Engineer: How can a nanobody grip a site that mixes hydrophobic side chains, exposed backbone and positive charges? The target is a bulb-type lectin domain-containing protein from Selaginella moellendorffii.

Target: MLVSGAFLLSPNQIYILHMQNDCNLVLYYRKIVVWNTKTDKKGVGCFLRIHKNGSLVIYDNNINVIWSNMYWKNDGFVFSLCVENTGHVVVYDTDNQICIWISK

Starting nanobody: EVQLLESGGGEVQPGGSLRLSCAASGFTVSDNFMSWYRQAPGKQREWVSVILTTGNTFYAESVKGRFTISRDNAKNTLYLQMSSLRAEDTAVYYCAKAEDRGGIYEPKYWGQGTLVTVKP

Folding the sequences together gives this model.
């Protein structure tokens, strides 16, 4: 769970994925926005969660859905959220070592 | 005990410049991810910038090209150089130290803040 104000980094630390206090989820390359959910000002206390089916969802502090990547797999797998050195947000199925979703 | 003390705030005209300082104790600034945040009256606290242990820097879109985060390792101090200041930059500015929680970095330790006022 990525709470408001928290961030992830690519392994080379050149990309930062920031769950911003304005409820936007933003991937930065240095000073440049590479990708974002365009959810700024859509909620308070927003957080990003990865579900057991591999879907990504942003909720506000009342558990309203603000954004979803609209992609998932079946239950029974272990999923992880990563930022890649290639400048993408990725959901991996770690059991099968495959990428199930990648940001455009 | 982790302590952060911001200073350098004040009143400035639009287009002006200020340099904020954050004196740190209880940890080494260069060994940590250090950030600036700000909170305008009646608004949520918002992220401004972060400097990583590698020296890599990242900026919110709203301050890109106008603000520069830096540090002085000998003085164990974080800085924010602000230029081309605008009325919307009026806020209390906070420095923060992130904590690593399993690869997730969360701001945990905060200073008391320093007020920057840009006169309209």
């Amino acid at each position: 769970m990525l709470v408001s104000g928290a961030f992830l980094l690519s392994p080379n630390q050149i990309y930062i994925l920031h769950m911003q206090n304005d409820c936007n989820l933003v991937l930065y390359y240095r000073k440049i926005v590479v990708w974002n959910t365009k959810t700024d000002k859509k909620g308070v206390g927003c957080f990003l969660r990865i579900h057991k089916n591999g879907s990504l969802v942003i909720y506000d502090n009342n558990i309203n859905v603000i954004w979803s990547n609209m992609y998932w797999k079946n239950d029974g797998f272990v999923f992880s959220l990563c930022v890649e050195n290639t400048g993408h947000v990725v959901v991996y199925d770690t059991d099968n070592q495959i990428c199930i979703w990648i940001s455009k | 005990e982790v302590q952060l003390l911001e200073s350098g705030g004040g009143e400035v005209q639009p287009g002006g410049s200020l340099r904020l300082s954050c004196a740190a104790s209880g940890f080494t600034v260069s060994d940590n991810f250090m950030s600036w945040y700000r909170q305008a009256p009646g608004k949520q606290r918002e992220w401004v910038s972060v400097i990583l242990t590698t020296g890599n820097t990242f900026y919110a879109e709203s301050v890109k090209g106008r603000f520069t985060i830096s540090r002085d390792n000998a003085k164990n101090t974080l800085y924010l150089q602000m230029s081309s200041l605008r009325a919307e930059d009026t806020a209390v500015y906070y420095c923060a130290k992130a904590e690593d929680r399993g690869g997730i970095y969360e701001p945990k330790y905060w200073g008391q803040g320093t007020l920057v006022t840009v006169k309209p």

Analyst: It has to combine nonpolar packing with suitable polar partners. All structures and binding outcomes here are computed, with no experimental support. Numbering is sequential along each chain, not by an antibody scheme.

Engineer: In the binder's CDR2, Asn56 hydrogen-bonds to the backbone of target Gln13. What does p.Asn56Phe do?

Analyst: It is predicted to weaken binding greatly. No reliable pose emerges, so blaming the missing amide is only a guess.

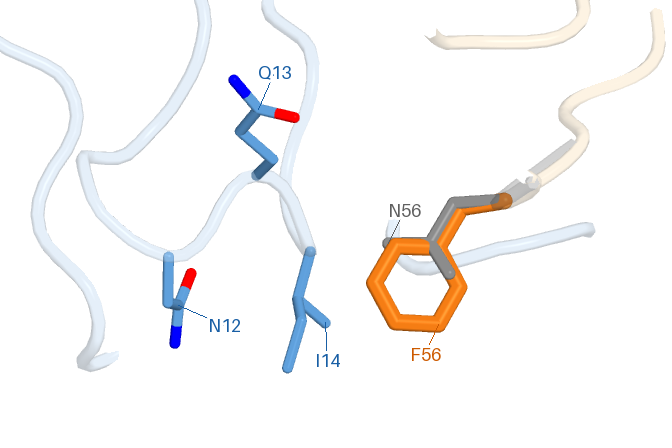
Substitution p.Asn56Phe, overlaid on the earlier pose, with the old side chain gray, the new orange, and target Asn12, Gln13 and Ile14 blue. In every panel, a dashed line is a polar contact in that particular model; only those that persist from model to model count as bonds in the text.

Engineer: In CDR3, Glu106 rests against target Val3. What about p.Glu106Asn?

Analyst: This is predicted to strengthen binding and becomes the best design so far. The pose shifts, and Asn106 hydrogen-bonds to the backbone of target Met1 and Val3 while touching Val3 and Ala6. A short, neutral amide probably suits this exposed backbone because it can both donate and accept hydrogen bonds.

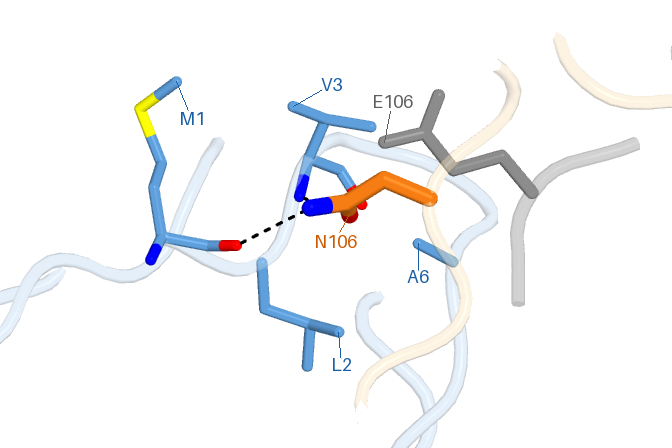
Substitution p.Glu106Asn beside target Met1, Val3 and Ala6.

Engineer: Suppose p.Asn106Leu replaces that amide, while p.Thr53Arg changes a CDR2 residue grazing target Gln13?

Analyst: The pair is predicted to weaken binding sharply. Arg53 finds no steady partner. Leu106 touches target Val3, Gly5 and Ala6, but probably cannot compensate for the lost hydrogen bonds.

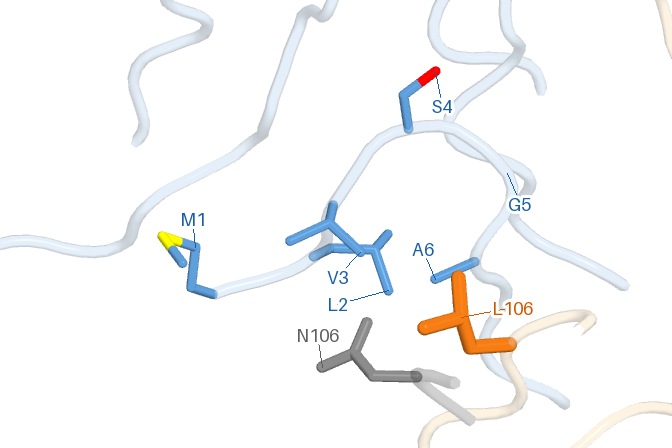
Substitution p.Asn106Leu beside target Met1 through Ala6.

Engineer: CDR2's Thr57 has a backbone hydrogen bond to target Lys31. And p.Thr57Glu?

Analyst: It is predicted to weaken binding. That bond persists, so the contacts offer no explanation.

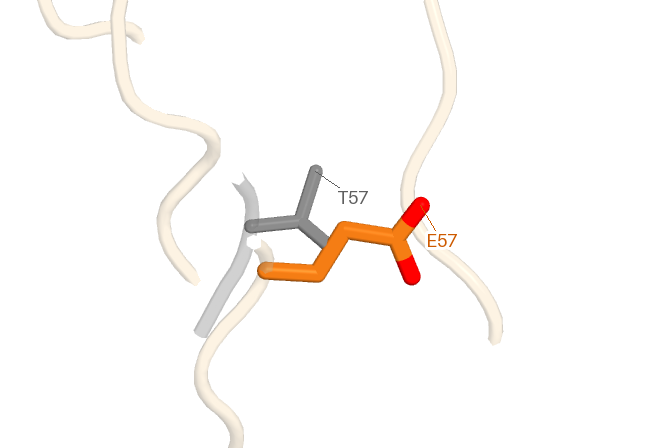
Substitution p.Thr57Glu, with no target residue close enough to draw.

Engineer: What about p.Thr53Tyr with p.Asn106Ile, at the positions meeting target Gln13 and the N-terminal backbone?

Analyst: Predicted binding weakens greatly, with no dependable pose. Isoleucine's inability to make the amide's bonds may contribute.

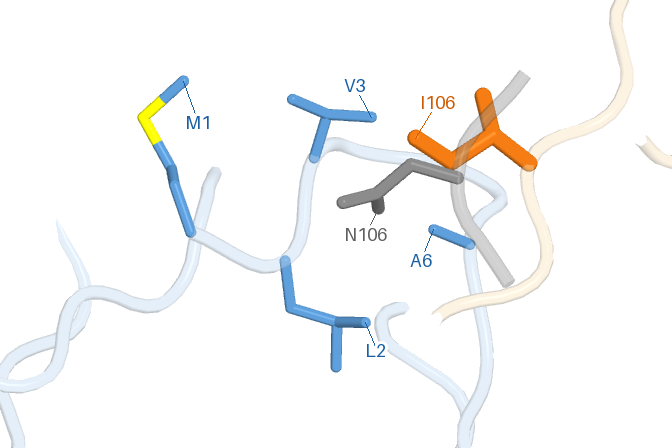
Substitution p.Asn106Ile with target Met1, Val3 and Ala6.

Engineer: Consider p.Phe33Val, p.Phe58Met, p.Gly103Leu and p.Asn106Ile together. What do the old residues contact, besides Asn106's partners?

Analyst: CDR1's Phe33 touches target Leu9, CDR2's Phe58 meets target Ile16 and Lys31, and CDR3's Gly103 pairs backbones with target Leu9. The mutant is predicted to weaken binding severely. It has no trustworthy pose, and no substitution can be singled out.

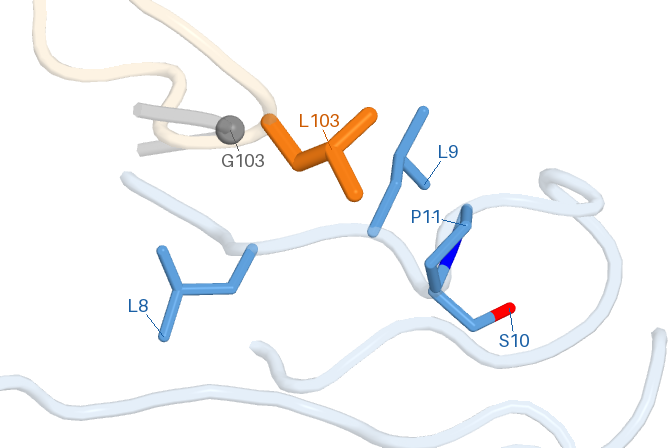
Substitution p.Gly103Leu with target Leu8 through Pro11.

Engineer: CDR3's Ile104 touches target Leu8. What if p.Ile104Val shortens it while p.Asn106Ala removes the bonding amide?

Analyst: That is predicted to weaken binding. In a shifted pose, Val104 meets target Leu2 and Ala106 keeps only target Ala6. Lost hydrogen bonds are again a plausible cause.

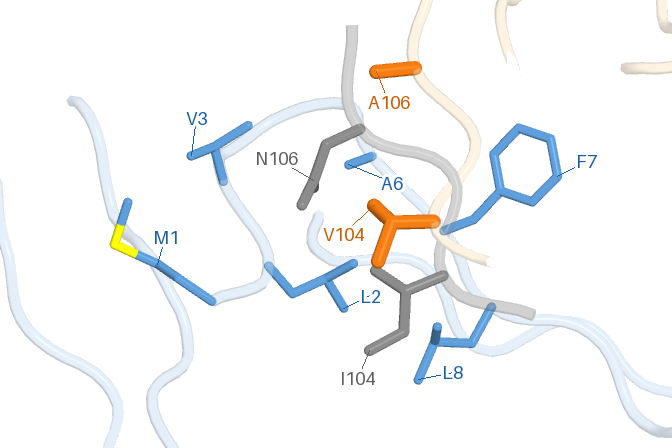
Substitutions p.Ile104Val and p.Asn106Ala near target Leu2, Ala6 and Leu8.

Engineer: CDR2's Val50 touches target Phe7. How does p.Val50His fare with p.Gly103Trp, p.Ile104Leu and p.Asn106Phe, along the target's N-terminal stretch?

Analyst: Together they are predicted to weaken binding greatly. No credible pose results, though added bulk might obstruct backbone pairing.

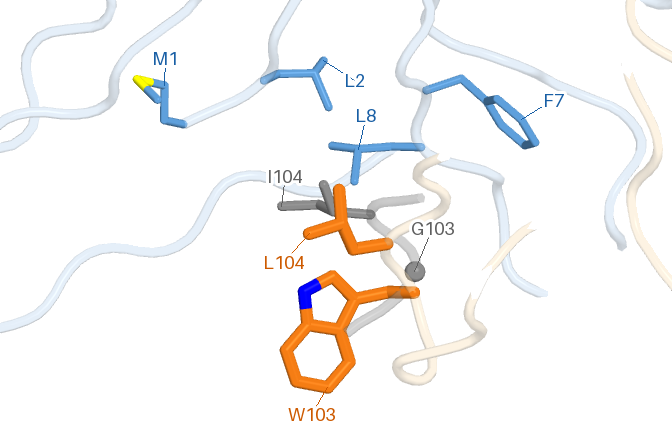
Substitutions p.Gly103Trp and p.Ile104Leu with target Met1, Leu2, Phe7 and Leu8.

Engineer: CDR3's Tyr105 pairs backbones with target Phe7 and leans on Leu9. What about p.Tyr105Phe?

Analyst: Removing the hydroxyl is predicted to weaken binding sharply. Phe105 keeps both contacts and adds packing against target Phe7, leaving the loss unexplained.

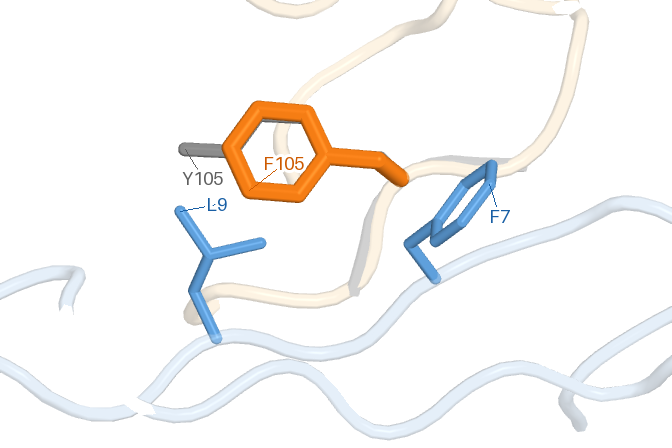
Substitution p.Tyr105Phe beside target Phe7 and Leu9.

Engineer: And p.Asn106Met alone, exchanging the backbone-binding amide for a flexible thioether?

Analyst: Predicted binding weakens greatly. Met106 still touches target Val3 and Ala6, but both hydrogen bonds vanish and the pose shifts. This isolated change suggests that packing alone is insufficient here.

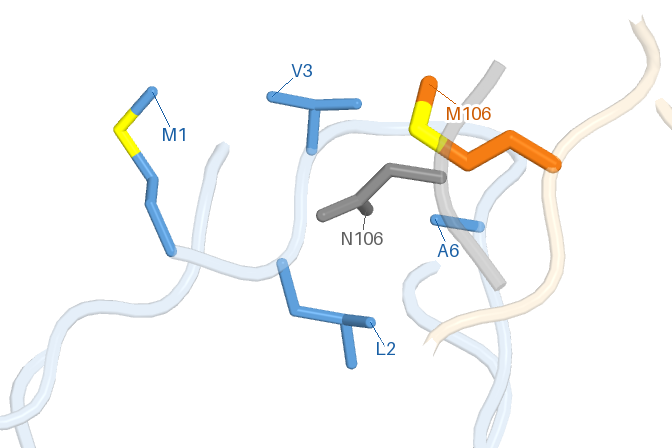
Substitution p.Asn106Met beside target Met1, Val3 and Ala6.

Engineer: Take p.Phe33Ile, p.Asn56Phe, p.Tyr59Glu and p.Ile104Val. Currently, Phe33 touches target Leu9 and Ile104 target Leu8, while CDR2's Asn56 and Tyr59 lack steady partners.

Analyst: The combination is predicted to strengthen binding, so all four join Asn106 in the best design so far. Glu59 forms a salt bridge with target Lys31, and Phe56 lies against target Ile16, Arg30 and Lys31. Val104 retains target Leu8, while Ile33 only brushes Leu9.

Charge pairing and ring packing against long basic side chains may both help, though neither is isolated. Phe56 alone was unfavorable in the starting design, so context apparently matters.

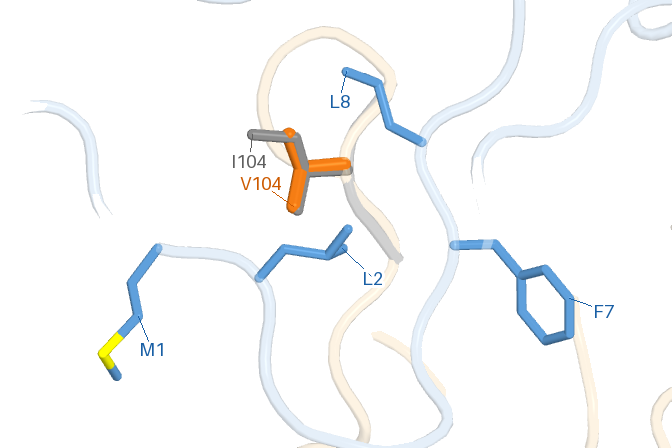
Substitution p.Ile104Val near target Met1, Leu2, Phe7 and Leu8.

Engineer: What if p.Ile33His, p.Phe56Asn and p.Val104Ile alter those contacts, alongside p.Val29Ile at a CDR1 position with no steady partner?

Analyst: This mutant is predicted to weaken binding. The pose shifts: His33 meets target Phe7 and Leu9, Asn56 bonds to target Gln13's backbone, Ile104 touches target Leu2, and Ile29 stays unengaged. Losing Phe56's packing may contribute.

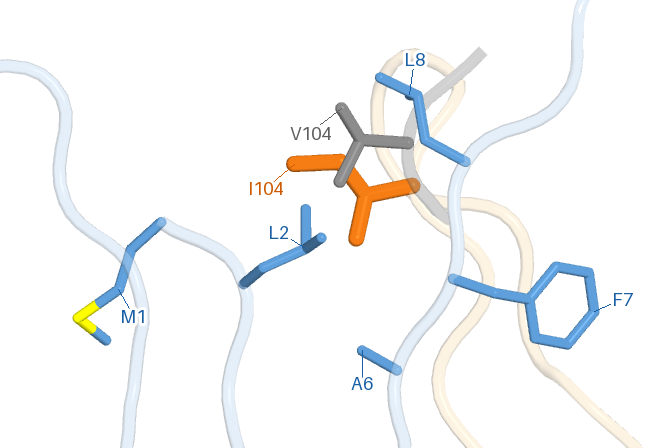
Substitution p.Val104Ile near target Leu2, Phe7 and Leu8.

Engineer: CDR3's Pro107 sits against target Val3. What does p.Pro107Val do?

Analyst: It is predicted to weaken binding severely. Val107 makes no lasting contact, and packing elsewhere rearranges. Proline's ring may hold the loop in shape.

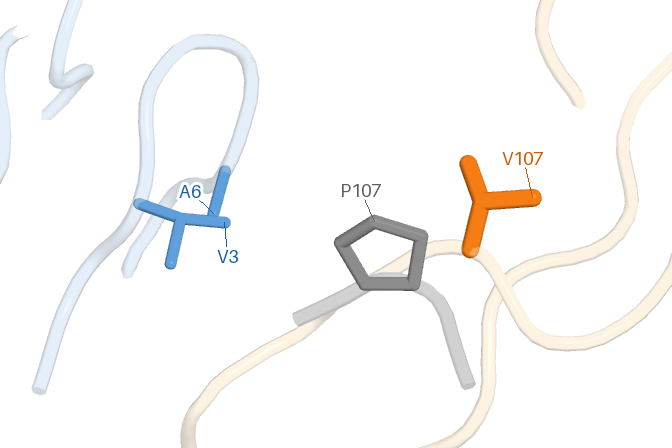
Substitution p.Pro107Val near target Val3 and Ala6.

Engineer: Thr53 now hydrogen-bonds to target Gln13, and Phe58 touches target Phe7, His18, Tyr28 and Lys31. How about p.Thr53Gln with p.Phe58Leu?

Analyst: Predicted binding weakens. Gln53 merely grazes target Gln13, and Leu58 keeps only target Tyr28 and Lys31. Either loss could matter.

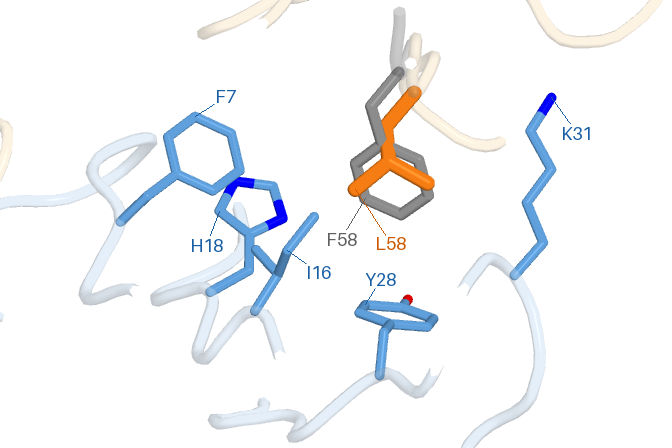
Substitution p.Phe58Leu among target Phe7, His18, Tyr28 and Lys31.

Engineer: And p.Phe58Glu alone, against that same patch?

Analyst: It is predicted to weaken binding greatly. Glu58 forms a salt bridge with target Lys31, but binder Glu59 loses its own. The mutant apparently sacrifices aromatic packing just to relocate a charge pair.

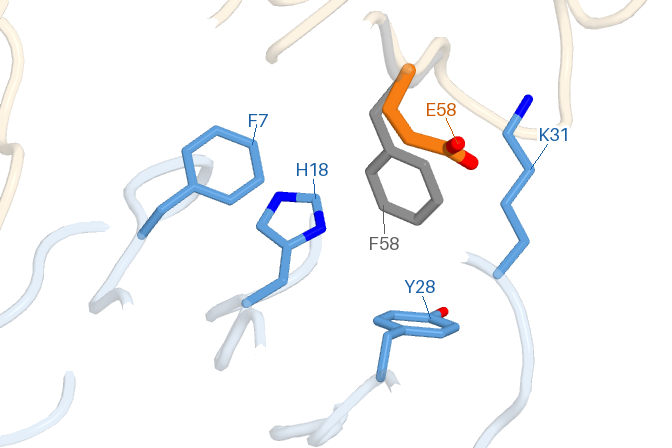
Substitution p.Phe58Glu among target Phe7, His18, Tyr28 and Lys31.

Engineer: Thr57 has its backbone bond to target Lys31, and Val104 touches target Leu8. What about p.Thr57Glu with p.Val104Tyr?

Analyst: The pair is predicted to strengthen binding, and both enter the best design so far. Glu57 keeps the bond, while Tyr104 spans target Met1, Leu2, Leu8 and Leu81. A broad ring covering this hydrophobic cluster is a likely reason, although Glu57's share is not separated.

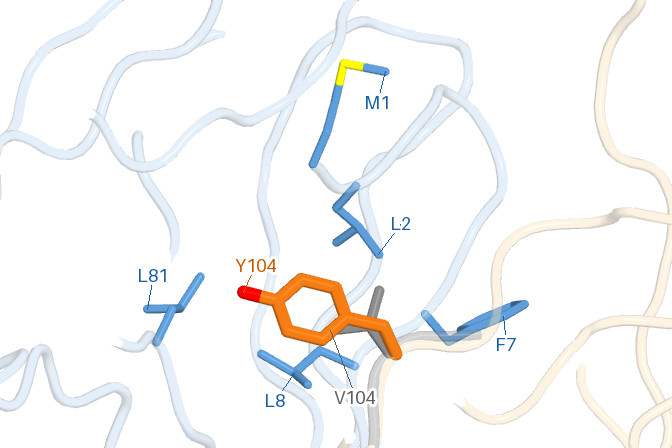
Substitution p.Val104Tyr among target Met1, Leu2, Leu8 and Leu81.

Engineer: Ile33 only brushes target Leu9. What does reverting it with p.Ile33Phe do?

Analyst: The reversion is predicted to weaken binding. Phe33 packs against target Leu9, but binder Leu52 loses that contact, suggesting that they compete for space.

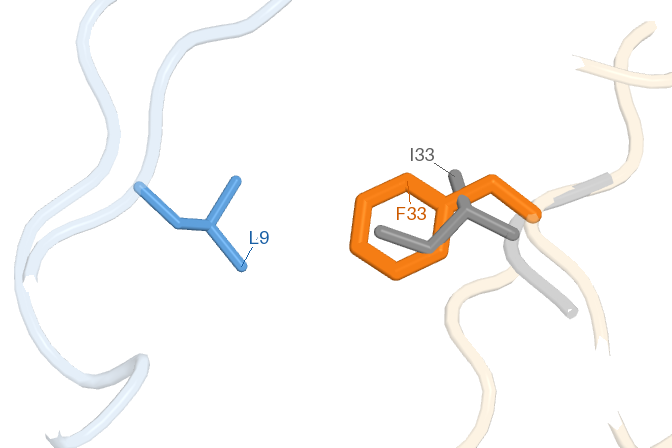
Substitution p.Ile33Phe beside target Leu9.

Engineer: CDR3's Asp100 has no steady partner, while Tyr104 covers the hydrophobic cluster. And p.Asp100Gln with p.Tyr104Val?

Analyst: They are predicted to weaken binding sharply. Gln100 remains unengaged, Val104 reaches only target Leu2, and binder Gly103 loses its bond to target Leu9. Uncovering the cluster probably matters, though an indirect effect of Gln100 is possible.

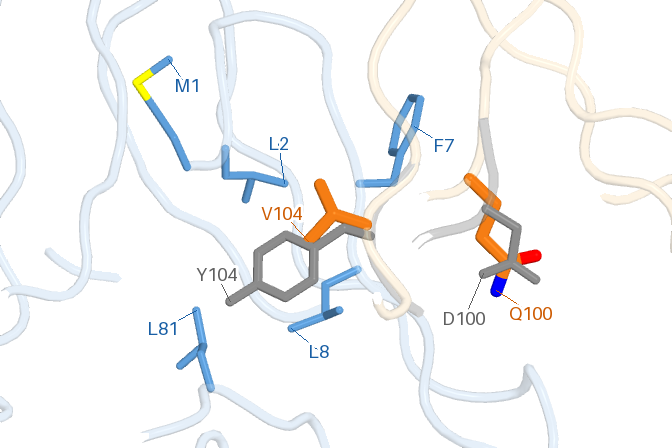
Substitutions p.Tyr104Val and p.Asp100Gln with target Met1, Leu2, Leu8 and Leu81.

Engineer: Which design is best overall?

Analyst: The one carrying p.Phe33Ile, p.Asn56Phe, p.Thr57Glu, p.Tyr59Glu, p.Ile104Tyr and p.Glu106Asn. Its interface is confidently modelled, and it is predicted to bind far more strongly than the start.

Final nanobody: EVQLLESGGGEVQPGGSLRLSCAASGFTVSDNIMSWYRQAPGKQREWVSVILTTGFEFEAESVKGRFTISRDNAKNTLYLQMSSLRAEDTAVYYCAKAEDRGGYYNPKYWGQGTLVTVKP

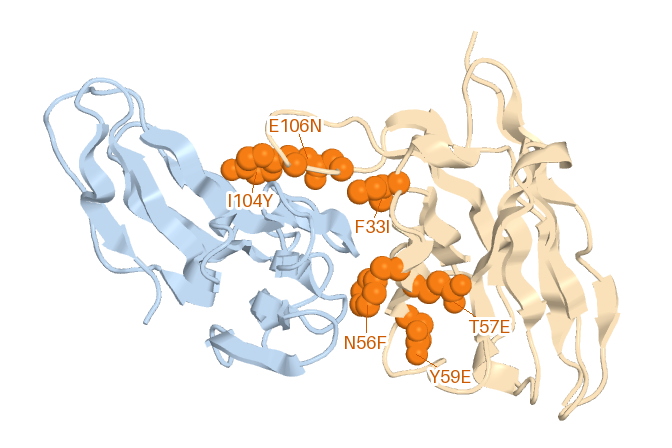
The final complex, with the target pale blue, the binder pale orange and side chains differing from the start as orange spheres.

Engineer: What does this target want from a binder?

Analyst: The predictions favor a CDR3 that follows the target's N-terminal backbone, with main-chain bonds from Gly103 and Tyr105 and a short amide at 106. They also favor a broad ring at 104 over the hydrophobic cluster, the hydroxyl at 105, and proline at 107.

In CDR2, they favor aromatics at 56 and 58, a small hydrogen-bonding threonine at 53, and an acid at 59 for target Lys31. Framework Tyr37, Gln44 and Trp47 add contacts, though none is varied here. The predictions argue against nonpolar replacements at 106, trading the ring at 58 for a charge, and crowding binder Leu52 with a ring at 33.